# Mutations in a minibinder for an Entamoeba FMN reductase-like protein

The starting design is a 64-residue minibinder with two helices, and it has no reliably predicted position on its target, an NADPH-dependent FMN reductase-like domain-containing protein from Entamoeba. All structures here are computed rather than measured, and each effect reflects how a predicted interface is rated.

Target sequence: MNERLNLSKVLIINGSPRLNGTTFLMLSLIKQELEKEGIITTFFQLGGKEIKSCKSYKTCKKSETCLQGDPIVNELIKKMKESDGIVIGSPTYFYDVPLEVKGMMNLCGLILSKQLERKVGVAVVVPHKGGSVYVYDTINHWFCSNNMFIVGSSHFIDRPINETIKERETENKKMIIRLSKNLSNLLHQLKK

Starting binder: MTLTQKVEHALLILEDEEDGLRYKAEHTGDKGMKARWIAQAEDVYEAMRVLIQYYLDDFRRQRS

1. What does E8F, in the binder's first helix, do? The modelled interface improves greatly, and this variant becomes the working design. The binder now takes a defined position, with its F8 against target residues T22, L25, M26 and E169. An aromatic ring probably suits this partly hydrophobic patch better than glutamate, which would bring a negative charge close to the target's E169.

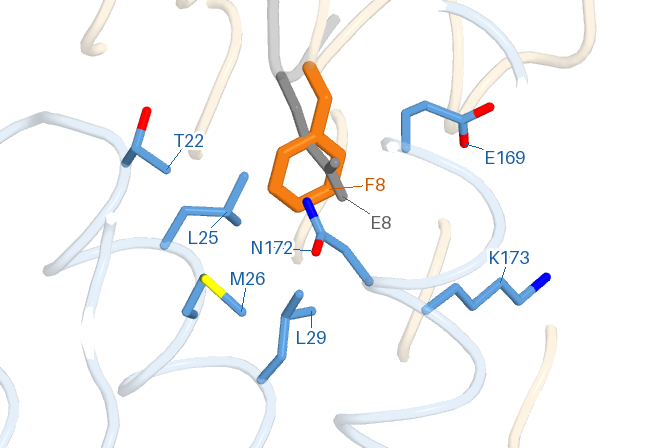
E8F beside target residues including T22, L25, M26 and E169, with the old side chain gray, the new one orange and the target's residues blue. These views use one predicted model apiece and draw its polar contacts as dashes; a bond that most other predictions lack is treated as absent in the text.

2. How does R60S, late in the second helix, compare? It ranks about the same and is not kept. The binder's R60 rests against target Q32, while serine hardly reaches it, suggesting that this contact contributes little.

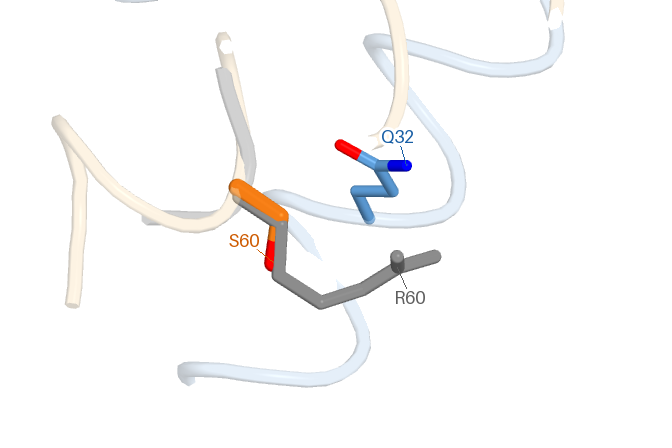
R60S beside target Q32.

3. What follows from T4D, near the start of the first helix? Computed binding is essentially unchanged, so T4 stays. Threonine touches target E169 and K173, and aspartate keeps only K173. Elsewhere, binder M48 gains a contact with target R18 while binder Q5 loses one with target K166. These small exchanges may offset each other.

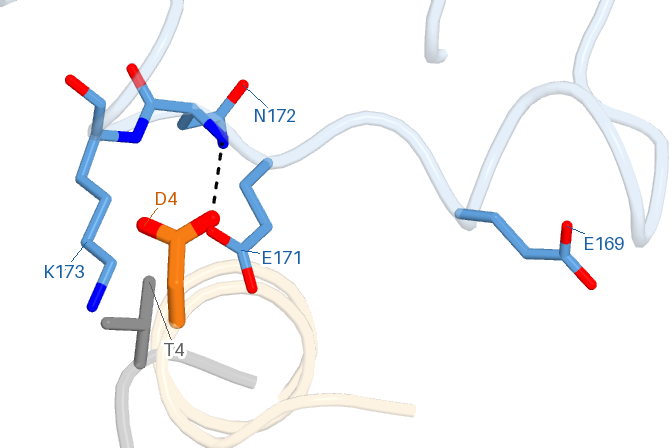
T4D with target E169, E171, N172 and K173.

4. What is the effect of Y45N/R60K, both in the second helix? The predicted effect is positive, and both mutations enter the working design. Like the tyrosine before it, binder N45 touches and hydrogen-bonds to N20 in a target loop, while K60 only grazes target Q32. Binder M1 and Q5 now reach target I165, with Q5 bonding to its backbone. The neutral result for R60S points toward position 45 as the cause, but this pair does not separate the two mutations.

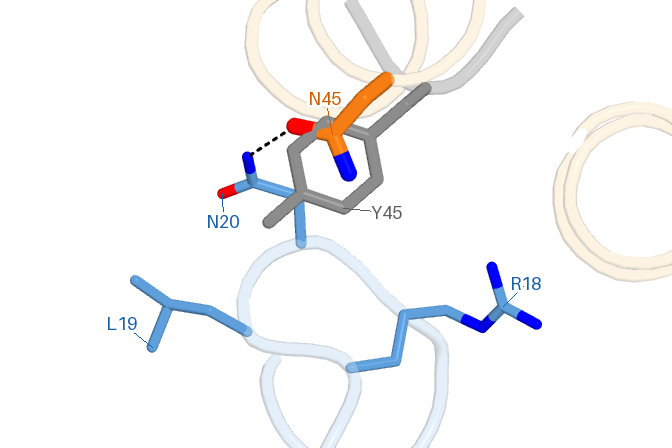
Y45N beside target R18, L19 and N20.

5. How does the design respond to L56F in the second helix? The modelled interface deteriorates sharply, and L56 is retained. Leucine lies against L25, S28 and L29 on a target helix, and its backbone bonds to target Q32. Phenylalanine touches only S28 and Q32 and loses that bond, while binder M1 and Q5 let go of target I165. Although both side chains are hydrophobic, the ring seems too bulky for the space that leucine fills.

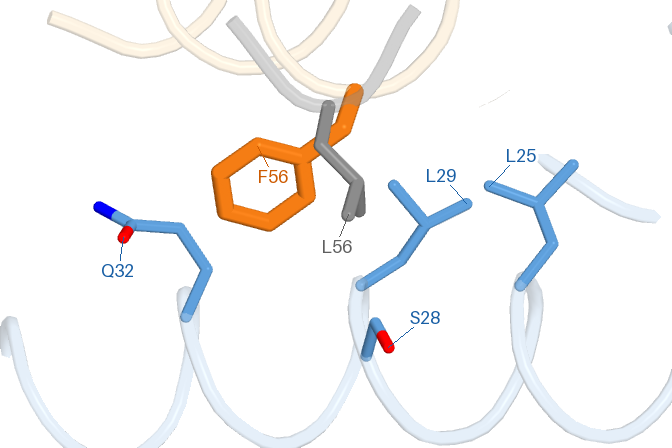
L56F with target L25, S28, L29 and Q32.

6. What happens with R49G, also in the second helix? Computed binding goes up substantially, and G49 is carried forward. Arginine lies against target N20, which glycine scarcely contacts. Farther away, binder Q5 trades its contacts with target I165 for hydrogen bonds to E169 and T170, and binder M1 reaches target K166. Glycine usually costs helix stability, but removing a long side chain here may let the binder settle more favorably against the target.

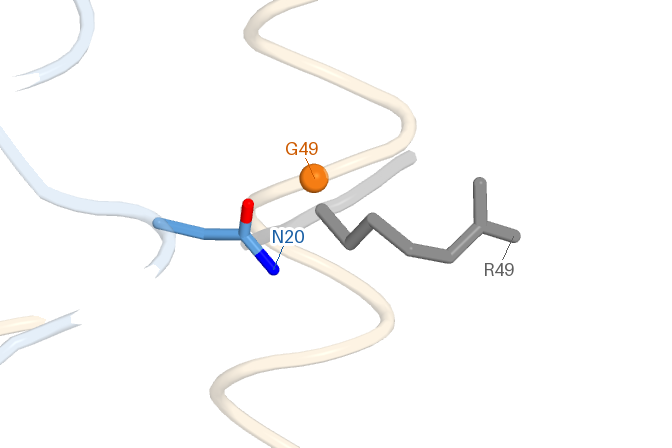
R49G beside target N20.

7. Where does I52E, a helical turn farther along, rank? It ranks far worse, so the working design keeps I52. Isoleucine covers target N20, G21, F24 and L25. Glutamate gains a hydrogen bond to the G21 backbone but loses both F24 and L25. That bond probably cannot repay the lost hydrophobic packing and the cost of partly burying a charge.

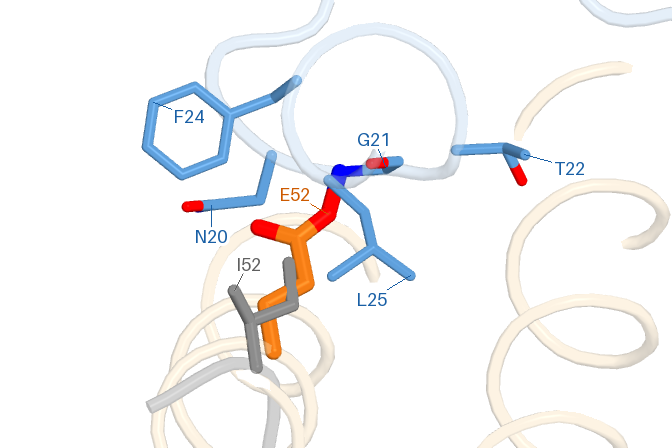
I52E with target N20, G21, T22, F24 and L25.

8. What does N45D, in the second helix, change? It is expected to reduce affinity greatly and is set aside. Binder N45 hydrogen-bonds to both the side chain and the backbone of target N20, and its own backbone bonds to N20 too. Aspartate has nearly the same shape but loses the bond to the target backbone. A likely reason is that asparagine's amide can donate a hydrogen bond, whereas a carboxylate can only accept.

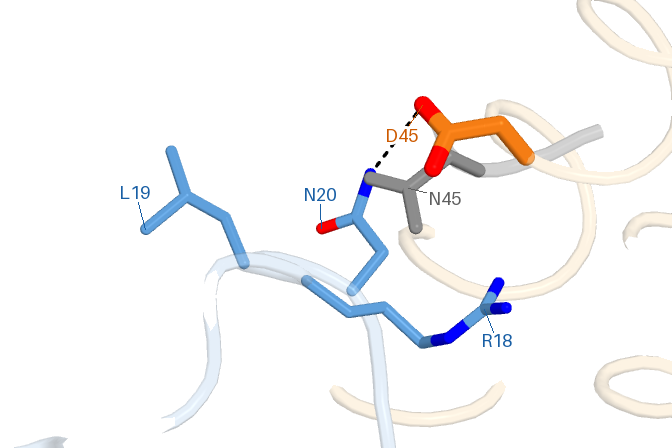
N45D beside target R18, L19 and N20.

9. How does L12E/N45Y, with a mutation in each helix, fare? The predicted effect is strongly negative, and neither is kept. Binder L12 leans on target R168; glutamate forms a salt bridge there but also sits near the like charge of target E169. Binder Y45 touches target R18 and bonds to the L19 and N20 backbones, yet lacks asparagine's side-chain-to-side-chain bond with N20. Charge repulsion, a poorer fit to the loop or both could be responsible.

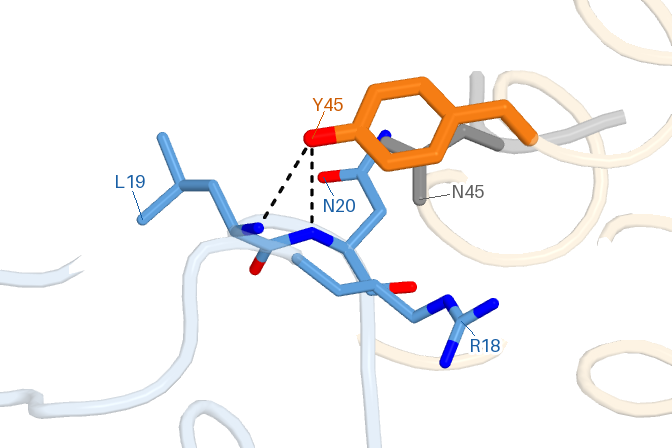
N45Y beside target R18, L19 and N20.

10. What comes of Y55F in the second helix? Computed binding goes down, and Y55 remains. Both rings contact target L25, L29 and E169, and phenylalanine also reaches K173. Without the hydroxyl, however, the hydrogen bond to E169 disappears. Tyrosine appears to suit this site because it serves both the hydrophobic surface and the acidic group at its edge.

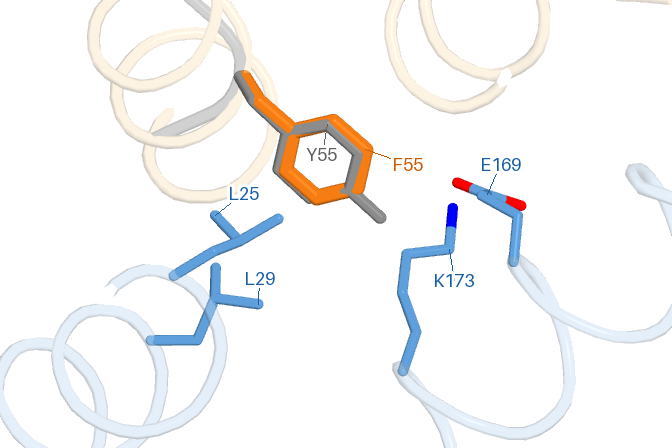
Y55F with target L25, L29, E169 and K173.

11. What about M1H/E15H, at the binder's N-terminus and in its first helix? This variant ranks worse and is not adopted. Binder M1 lies against target I165 and K166, whereas histidine only brushes K166. Binder H15 still hydrogen-bonds to target R18 and T22, but lacks glutamate's salt bridge to R18 and its bond to the T22 backbone. A mostly neutral histidine is plausibly a weaker partner for arginine, though either mutation could explain the decline.

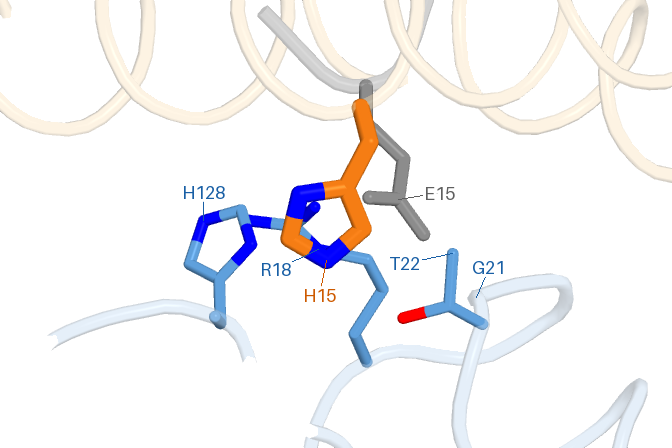
E15H with target R18, G21, T22 and H128.

12. How does I52S/F59N, both in the second helix, affect the design? The modelled interface deteriorates severely, leaving the working design as it is. Binder S52 replaces all of isoleucine's packing with a hydrogen bond to the target's N20 backbone. Binder F59 spans target L29, E33, K173 and I177, while asparagine keeps only L29 and bonds to Q32. Small polar groups seem unable to replace this nonpolar coverage, although each mutation's share is unknown.

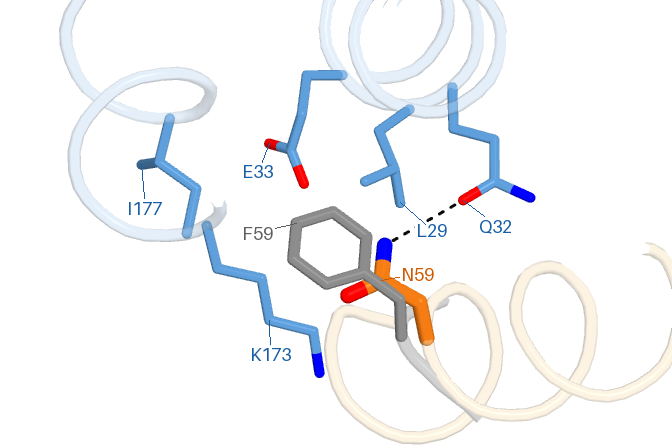
F59N with target L29, Q32, E33, K173 and I177.

13. What results from F8A/Y55L, which alters both helices? The pair is expected to reduce affinity, and neither mutation goes forward. In the working design, F8 contacts target L25, I165, R168 and E169; alanine just skims E169. Binder L55 retains target L25 but gives up L29 and E169, including the hydrogen bond. Both aromatic residues bridge two target helices, and the smaller replacements probably leave that junction less well filled.

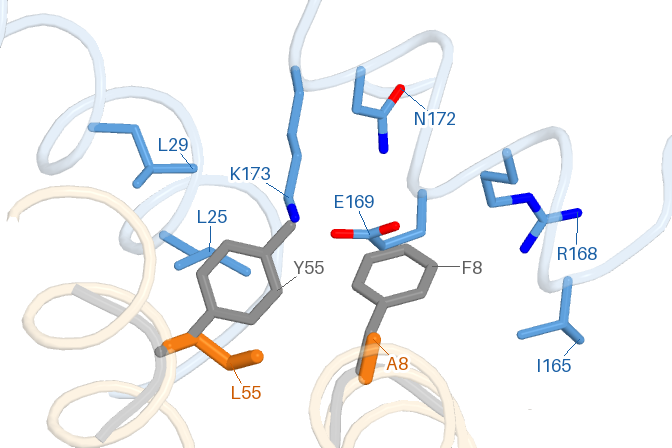
F8A/Y55L with target residues including L25, L29, I165, R168 and E169.

14. What does the charge reversal R63E do at the end of the second helix? Its predicted effect is negative, so R63 stays. Arginine forms a salt bridge with target E33 while lying near the positive K36, and glutamate reverses this, pairing with K36 while lying near E33. It also loses arginine's packing against target E33 and I177 and the binder backbone's bond to K36. Since each option has both attraction and repulsion, those extra contacts may decide the matter.

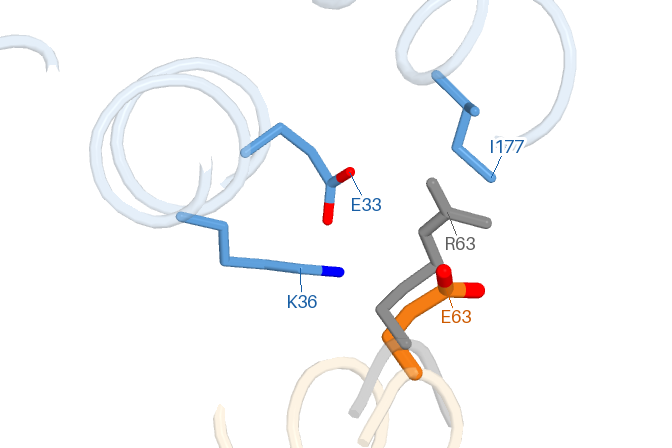
R63E with target E33, K36 and I177.

15. How does N45K, in the second helix, compare? Computed binding goes down steeply, and asparagine is retained. Lysine makes no lasting contact with the target, so this position's bonds to target N20 vanish. Binder Q5 also loses its bonds to target E169 and T170. The long, flexible side chain can donate hydrogen bonds, but apparently cannot reproduce the compact amide's geometry.

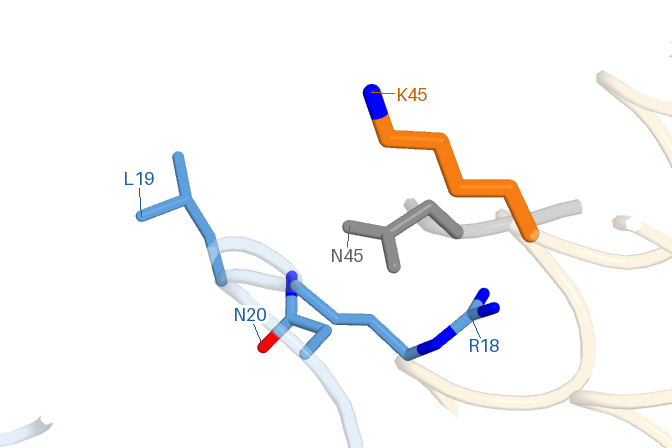
N45K beside target R18, L19 and N20.

16. Where does N45H, at the same position, rank? It ranks worse, and the working design is unchanged. Histidine touches target R18, L19 and N20 and bonds to both the side chain and the backbone of N20, but the bond from the binder's own backbone is lost. Binder Q5 also loses its bond to target E169. Preserving asparagine's side-chain bonds may explain why histidine costs less than aspartate or lysine.

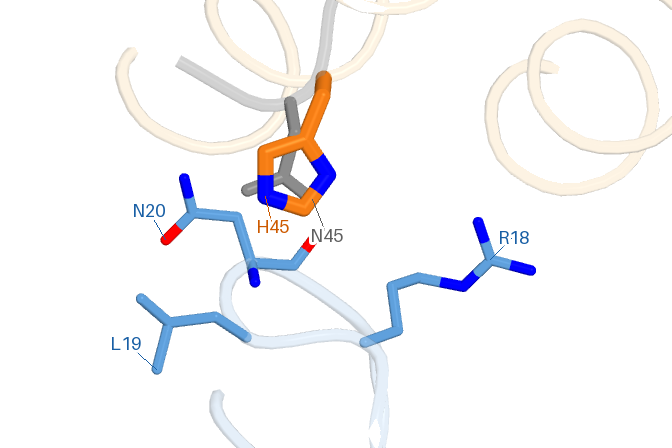
N45H beside target R18, L19 and N20.

The best design overall is variant 6, which carries E8F/Y45N/R49G/R60K. It ranks far better than the start and has a confidently predicted interface.

Final binder: MTLTQKVFHALLILEDEEDGLRYKAEHTGDKGMKARWIAQAEDVNEAMGVLIQYYLDDFKRQRS

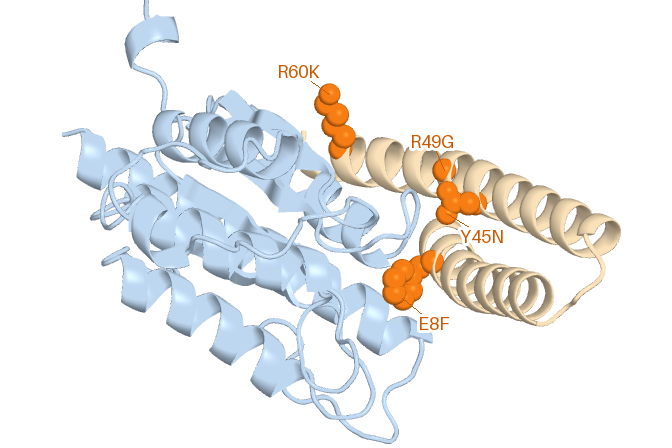
The whole final complex, with the target pale blue, the binder pale orange and the side chains that differ from the start as orange spheres.

For this target, the predictions favor a hydrophobic binder face over target F24, L25, L29 and I177. On the binder, that means an aromatic F8, aliphatic I52 and L56, and Y55 with its hydroxyl toward target E169. Binder F59 probably belongs with them, although it is changed only as part of a pair.

Around that face, the predictions favor closely matched polar groups and room for the target's loop. The binder does best with asparagine at 45 to bond with target N20, glycine rather than arginine at 49, and arginine at 63 beside target E33. The modelled contacts also support an acidic binder residue at 15 facing target R18, and binder Q5 reaching target E169 and T170, though neither is tested alone. Binder positions 4 and 60 appear tolerant. The changes to avoid are a charge at 45 or 52, a ring at 45 or 56, glutamate at 8 or 63, and trading broad hydrophobic contact for an isolated hydrogen bond.